The target was adenosylmethionine decarboxylase from Bacteroidota.

Target sequence: MNYTPGLHVLAEISTDATHLLADYAPLRQFYAERIGAYGLQAVGEVFHPFEGGGFTGVICLTESHLAVHTWPEFGLLTFDVYLSNFRRVNDGKARHLLEDTLSFFKATRYTSHEVRR

Starting minibinder sequence: GVSAALRERVLARLYAALPEEFKEMIVPDDGSVEPGKVSLARYEAAATRTVDDYIERKKERTGLEDEELEITDEDMLNLVVIMKTVLVRLKNQ

The two are predicted to dock like this:
């Protein structure tokens, strides 16, 4: 069996709905549902709120991860998801998680990059 | 451009909506403002820029002019989040 690189999707996302950038709890619940729907498994998570608003969130998946960092004063968040292709191709799920994140935050614009590793 | 009348109304709503702990950071302006506080002049300048930038973005997004533009409760929630973040940065300078 040869190693197949996974897909790392990175994005910078802008939104005018800055109230969604303040509190991590709705996003945590949203990702728990989406991860379950895609047949992925979370093995741990950390969400850390900052004074004034904004947060950092990282979800550890089996041989994978998802991270979000919000910047309410800029109407901005950074997003990344890496999904391993060890047992099956997960590229579609990685791209869907970006799409889900854009929808959750009511994105007005974004840039994204994909990296194989 | 943002009309002065619209700006003034939104600025008043924004201040009223700030949590009390953030209002307590804003103190009378003088040359000796203590750490952890923000002078009234600095607050007013930052709040004006925050409100103007927000209204301009909403006008650009909607294509509406000031007299047609509605500033909703959701808009105020967004502005409060921005302003709280801005105030934390200002008080730490």
């Amino acid at each position: 069996m040869n190693y197949t690189p996974g897909l790392h999707v990175l994005a910078e996302i802008s939104t005018d709905a800055t109230h969604l950038l303040a509190d991590y709890a709705p996003l945590r619940q949203f990702y728990a549902e989406r991860i379950g729907a895609y047949g992925l498994q979370a093995v741990g998570e950390v969400f850390h709120p900052f004074e004034g608003g904004g947060f950092t969130g990282v979800i550890c998946l089996t041989e994978s991860h998802l991270a979000v960092h919000t910047w309410p004063e800029f109407g901005l968040l950074t997003f990344d998801v890496y999904l391993s292709n060890f047992r099956r191709v997960n590229d579609g799920k990685a791209r869907h998680l970006l799409e889900d994140t854009l929808s959750f935050f009511k994105a007005t614009r974004y840039t994204s990059h994909e990296v194989r590793r | 451009g943002v009309s002065a009348a619209l700006r003034e109304r939104v600025l008043a709503r924004l201040y009223a909506a700030l949590p009390e702990e953030f209002k307590e950071m804003i103190v009378p302006d003088d040359g000796s403002v203590e750490p952890g506080k923000v002078s009234l002049a600095r607050y007013e300048a930052a709040a004006t820029r925050t409100v103007d930038d927000y209204i301009e973005r909403k006008k650009e997004r909607t294509g509406l002019e000031d007299e047609e533009l509605e500033i909703t409760d959701e808009d105020m929630l967004n502005l409060v989040v921005i302003m709280k973040t801005v105030l934390v940065r200002l008080k730490n300078q």

All structures were computed, and every binding outcome was a prediction drawn from a modeled interface rather than a measurement.

With I82A, the binder was predicted to end up binding worse. Ile82, on binder helix 4, had rested against the target's Thr18, whereas alanine only grazed Thr18, Pro72 and Glu73. Other contacts came and went, but the likeliest cost was a side chain too short to fill this spot. The starting sequence remained the working design.

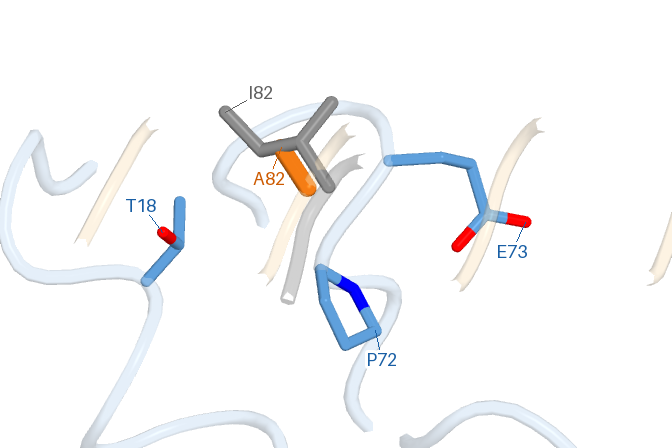
I82A beside target Thr18, Pro72 and Glu73, with the old side chain in gray, the new one in orange and target residues in blue. The close-ups each come from a single predicted structure, whose polar contacts are dashed; the text goes by what most predictions agree on, which may be fewer bonds.

Model output for N78Y indicated severely impaired binding. The binder's Asn78, on helix 4, had hydrogen-bonded to the backbone of target Asp16, Thr18 and His19. The mutant could not be placed reliably on the target and was dropped. A bulky ring probably could not stand in for a compact amide that both donates and accepts hydrogen bonds.

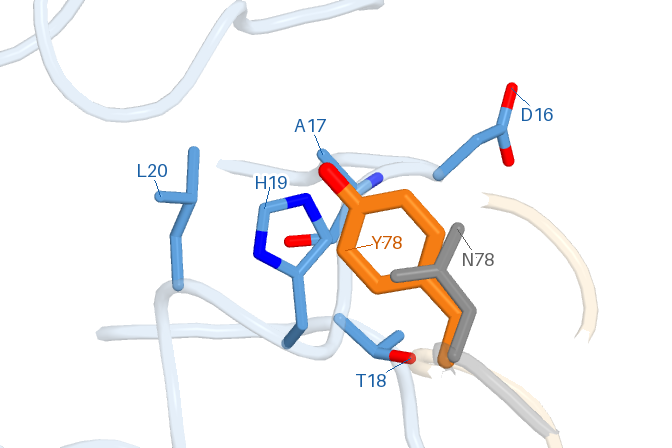
N78Y laid onto the earlier design's pose, near target residues Asp16 through Leu20.

Scoring of R89M placed its predicted binding far below the working design. Arg89, late in binder helix 4, had formed a salt bridge with target Glu73. Methionine is long but uncharged, and the lack of any dependable bound structure suggested that the charge mattered. Arginine was retained.

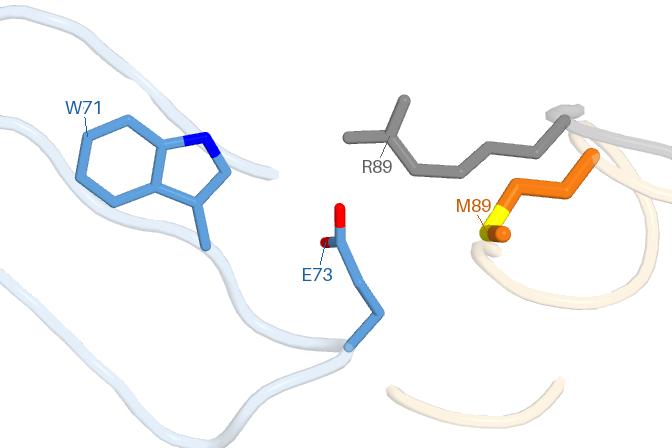
R89M with target Trp71 and Glu73.

As for N78S with I82A, the binder ended up binding far worse in the model, and neither edit was kept. No trustworthy complex emerged. Shortening both side chains plausibly weakened the hold of binder helix 4 on the target's Asp16 to His19 stretch, although the serine's share of the damage was not isolated.

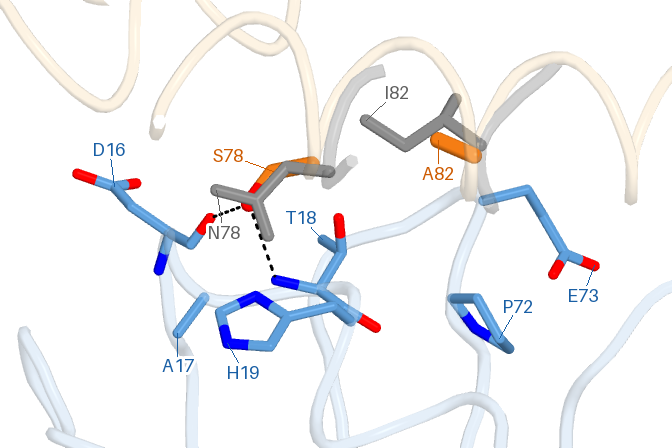
N78S and I82A with target Asp16 through His19, Pro72 and Glu73.

For I82T, the model predicted improved binding. Where the binder's isoleucine had simply leaned on target Thr18, threonine hydrogen-bonded to it and also lay against target Glu73. Binder Thr85 gained a hydrogen bond to the target's Gly52 backbone, while some packing elsewhere was lost. A branched side chain bearing a hydroxyl seemed better suited to this polar patch. This mutant became the working design.

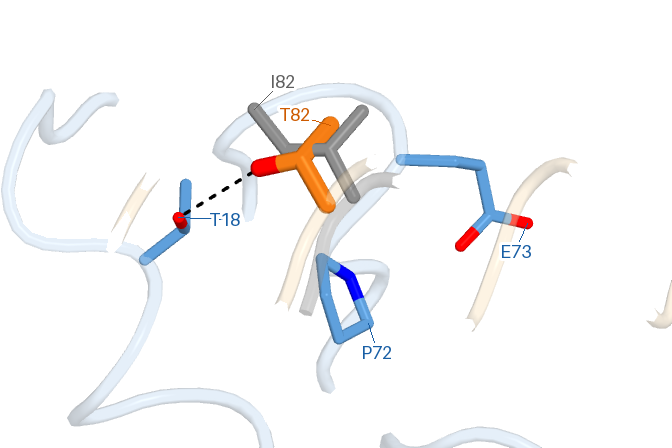
I82T among target Thr18, Pro72 and Glu73.

Scoring of V81H with T82Y put the pair far below the working design in predicted binding. Binder Val81 had sat against target His19, and Thr82 had supplied the hydrogen bond to target Thr18. The mutant's placement was uncertain, perhaps because two rings crowded this face of helix 4. Neither edit could be blamed alone, and both were discarded.

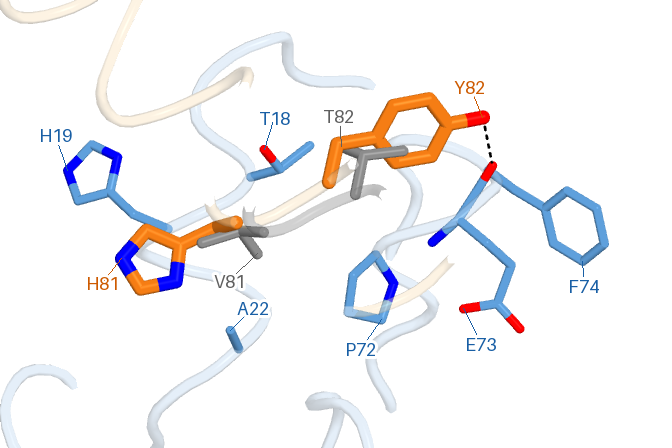
V81H and T82Y with target Thr18, His19, Ala22 and Pro72 through Phe74.

Given N78Y and T82A together, the binder was expected to bind far worse. These edits removed both the amide that bonded to the target backbone and the hydroxyl that bonded to target Thr18, and no convincing complex was found. N78Y alone had already been very damaging, so the alanine's contribution was unclear. The working design was unchanged.

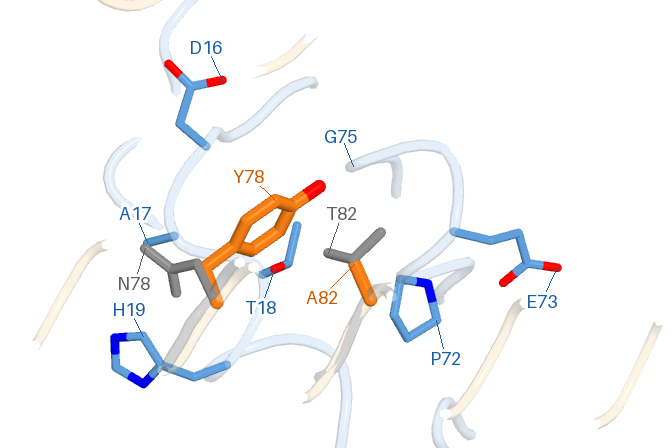
N78Y and T82A laid onto the earlier design's pose, near target Asp16 through His19, Pro72 and Glu73.

Model output for R61Q pointed to greatly impaired binding. Arg61, on binder helix 3, had made a salt bridge with Asp16 in a target loop. Glutamine still reached that aspartate through a hydrogen bond, and binder Val81 picked up contact with target Thr18. A neutral donor apparently could not replace the charge pair, so arginine stayed.

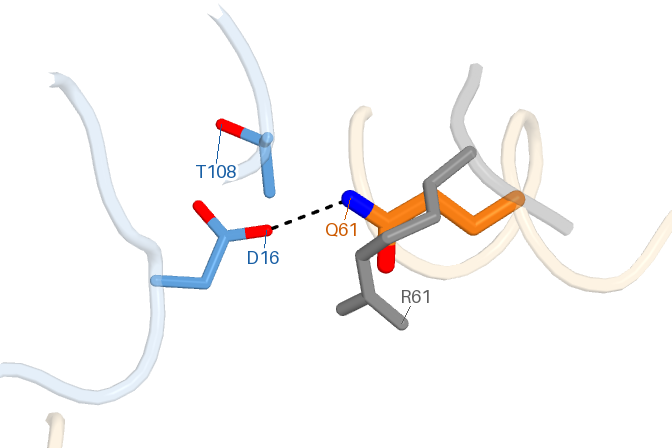
R61Q with target Asp16 and Thr108.

Scoring placed V88N below the working design in predicted binding. Val88, on binder helix 4, had nestled against target loop residues Glu51 and Gly52. Asparagine kept contact with Gly52 and bonded to its backbone, but the Glu51 contact disappeared, as did binder Thr85's bond to Gly52. The mutant seemed to trade one hydrogen bond for another while giving up packing, and it was set aside.

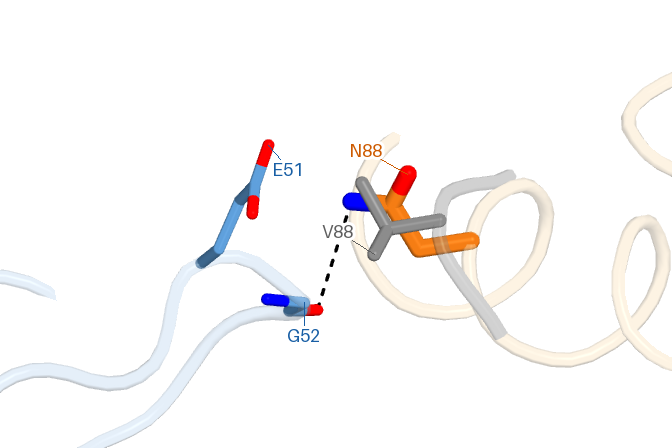
V88N next to target Glu51 and Gly52.

As for Y54S with L77F, the binder ended up with far weaker predicted binding. Tyr54 on binder helix 3 had lain against target Asp16, and Leu77 on helix 4 against target His19. Losing one ring may have left a gap, or adding the other may have caused crowding, but there was no reliable structure to tell these apart. Neither edit was carried forward.

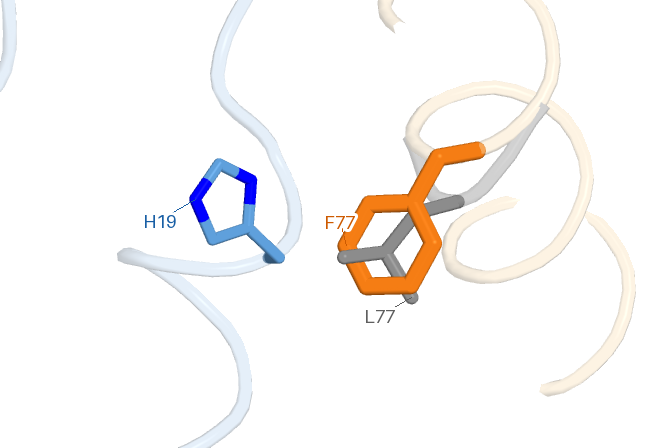
L77F beside target His19.

The model's output for F22Y with E24A was improved binding. Both positions lay on binder helix 2, and neither had touched the target consistently in the working design. Tyr22 now met target Gly52 and hydrogen-bonded to its backbone, while Ala24 still made no lasting contact. The new hydroxyl was a plausible cause, but alanine might also have helped by favoring the helix or removing a negative charge, and the two were not tested separately. Both entered the working design.

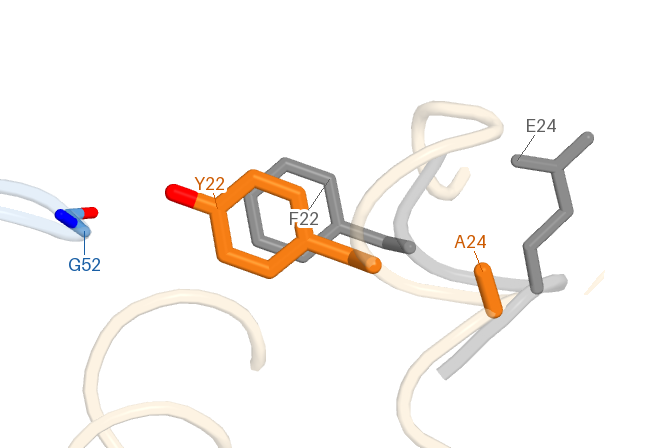
F22Y and E24A with target Gly52.

Scoring of R57Q left its predicted binding far below the working design. Arg57, on binder helix 3, had pressed against target Asp16 and formed a salt bridge with it. With glutamine, the model could not settle on a bound arrangement. Together with R61Q, this suggested that Asp16 favored a positive partner at both binder positions. The edit was rejected.

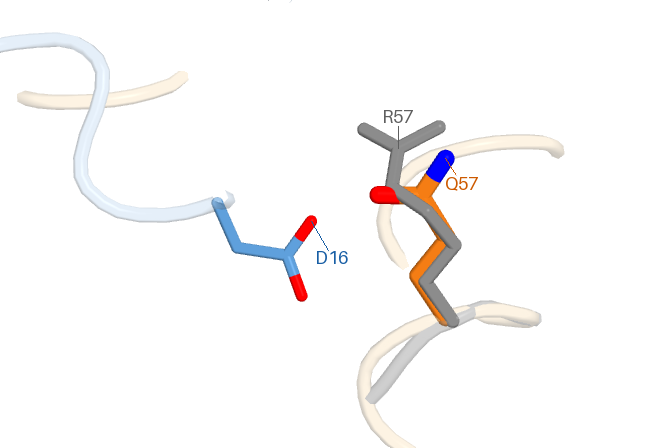
R57Q laid onto the earlier design's pose, beside target Asp16.

With T85K, the binder was predicted to end up binding much worse. Thr85, on binder helix 4, had bonded to the backbone of target Gly52 and contacted Pro72 and Glu73. Lysine bonded instead to the target's Glu51 and Gly53 backbone and kept the Glu73 contact, but lost Pro72. Binder Arg57, Asn78 and Thr82 also lost contacts, as though accommodating the long side chain disturbed the wider interface. The mutant was dropped.

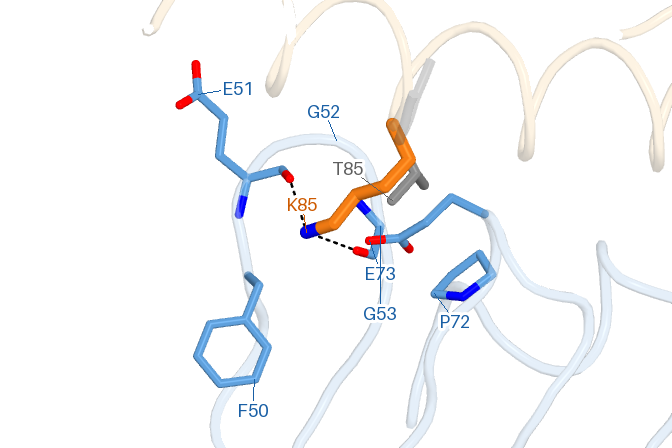
T85K with target Phe50 through Gly53, Pro72 and Glu73.

Model output for K84A showed impaired binding. Lys84, on binder helix 4, had only brushed target Gly52, and alanine did the same, so the contacts did not explain the result. A longer-range attraction to the target's acidic residues was one possibility. Lysine was kept.

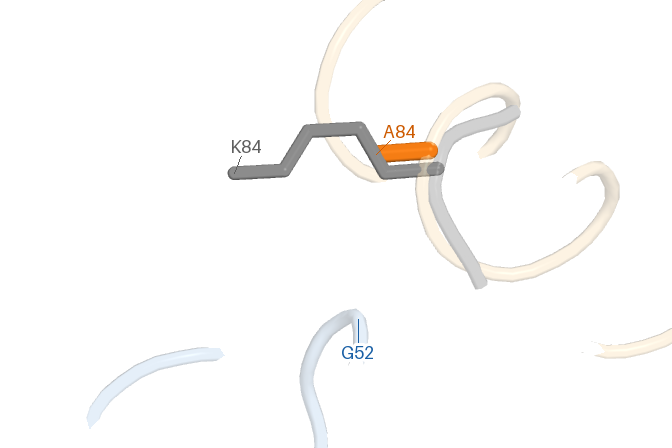
K84A near target Gly52.

Scoring put K84I far below the working design in expected binding. The binder's faint contact with target Gly52 gave way to a complex too uncertain to interpret. Like alanine, isoleucine removed the positive charge, and its branched shape may have added a further penalty. This edit was also discarded.

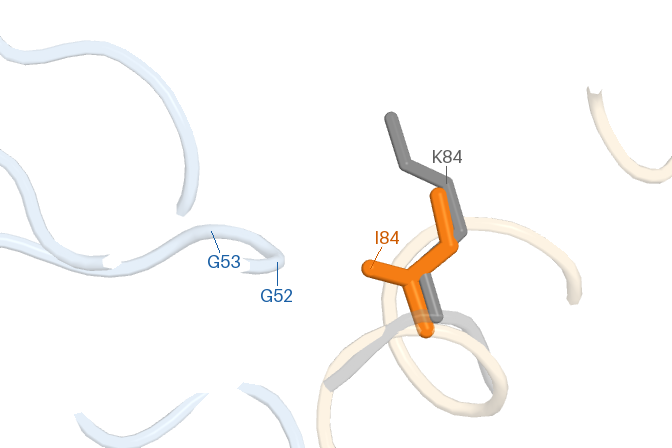
K84I laid onto the earlier design's pose, near target Gly52 and Gly53.

As for T85V, the binder was predicted to bind about as well as before. Valine, close to threonine in size, lost the hydrogen bond to target Gly52 but touched Gly53 and stayed against Pro72 and Glu73. Binder Tyr22, Thr82 and Arg89 shed some packing. The hydroxyl at position 85 therefore looked dispensable, though without a clear gain the working design kept threonine.

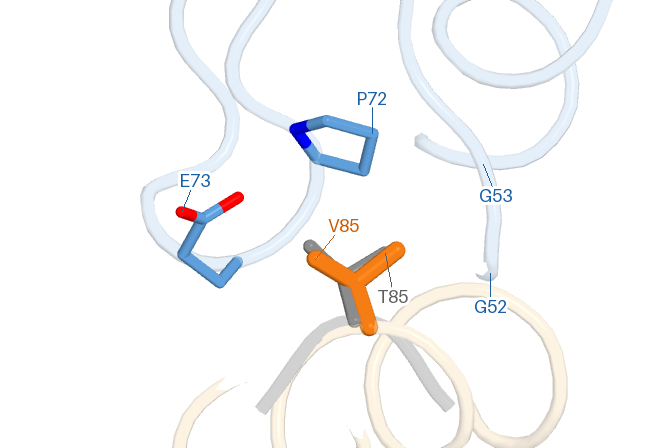
T85V with target Gly52, Gly53, Pro72 and Glu73.

For T85A, the model returned improved binding. Alanine also gave up the bond to target Gly52 while remaining against Pro72 and Glu73. Binder Arg89 gained contact with target Phe74, and binder Glu74 exchanged packing for a hydrogen bond at target His19. Meanwhile, binder Asn78 lost a bond to His19, and Tyr22 lost its packing against Gly52. Set beside lysine and valine, this suggested that a smaller side chain let helix 4 seat more comfortably. The edit was kept.

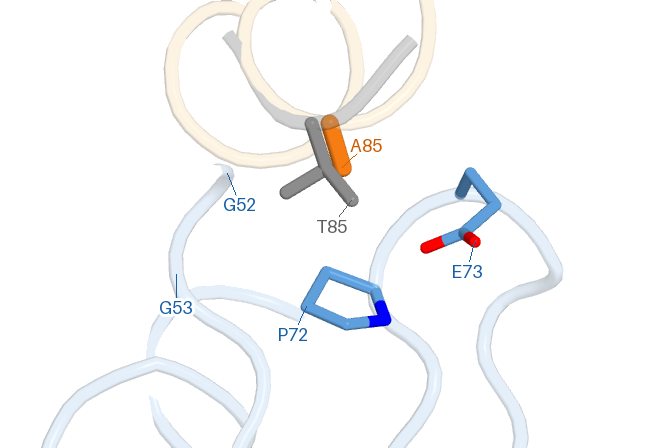
T85A with target Gly52, Gly53, Pro72 and Glu73.

The best design overall carried F22Y, E24A, I82T and T85A. Its interface was modeled with confidence, and its predicted binding was far better than that of the starting design.

Final sequence: GVSAALRERVLARLYAALPEEYKAMIVPDDGSVEPGKVSLARYEAAATRTVDDYIERKKERTGLEDEELEITDEDMLNLVVTMKAVLVRLKNQ

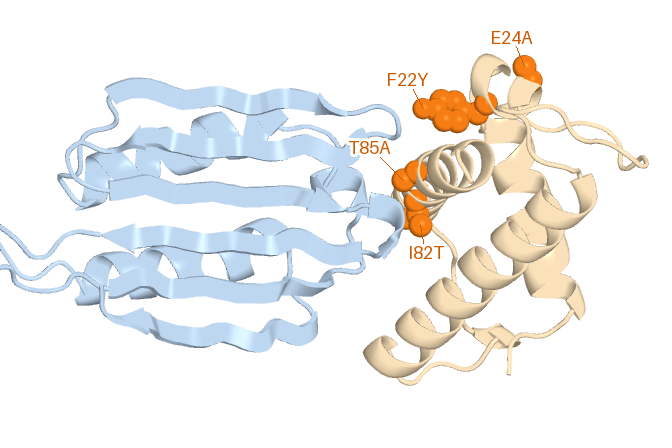
The whole final complex, with the target in pale blue, the binder in pale orange and the side chains that differ from the start as orange spheres.

The predictions favored a binder that met this target's acidic residues with positive charge: Arg57 and Arg61 at target Asp16, and Arg89 at target Glu73. Binder Lys91 also paired with target Glu51, though it was never edited. Along binder helix 4, the preferred side chains were compact: an amide at 78 for the target backbone, threonine at 82 for target Thr18, alanine at 85 against target Pro72 and Glu73, and valine at 88 against target Glu51 and Gly52. The binder's Tyr54, Leu77 and Val81 supplied further packing but were probed only in double mutants, and Tyr22 and Ala24 were supported only as a pair.

The predictions argued against neutralizing any of those three arginines or replacing binder Lys84, despite its slight contact. They also disfavored tyrosine at 78, rings at 81 and 82 together, alanine at 82, lysine at 85 and asparagine at 88. A new hydrogen bond was no guarantee of better predicted binding when it came at the expense of a salt bridge or a close fit.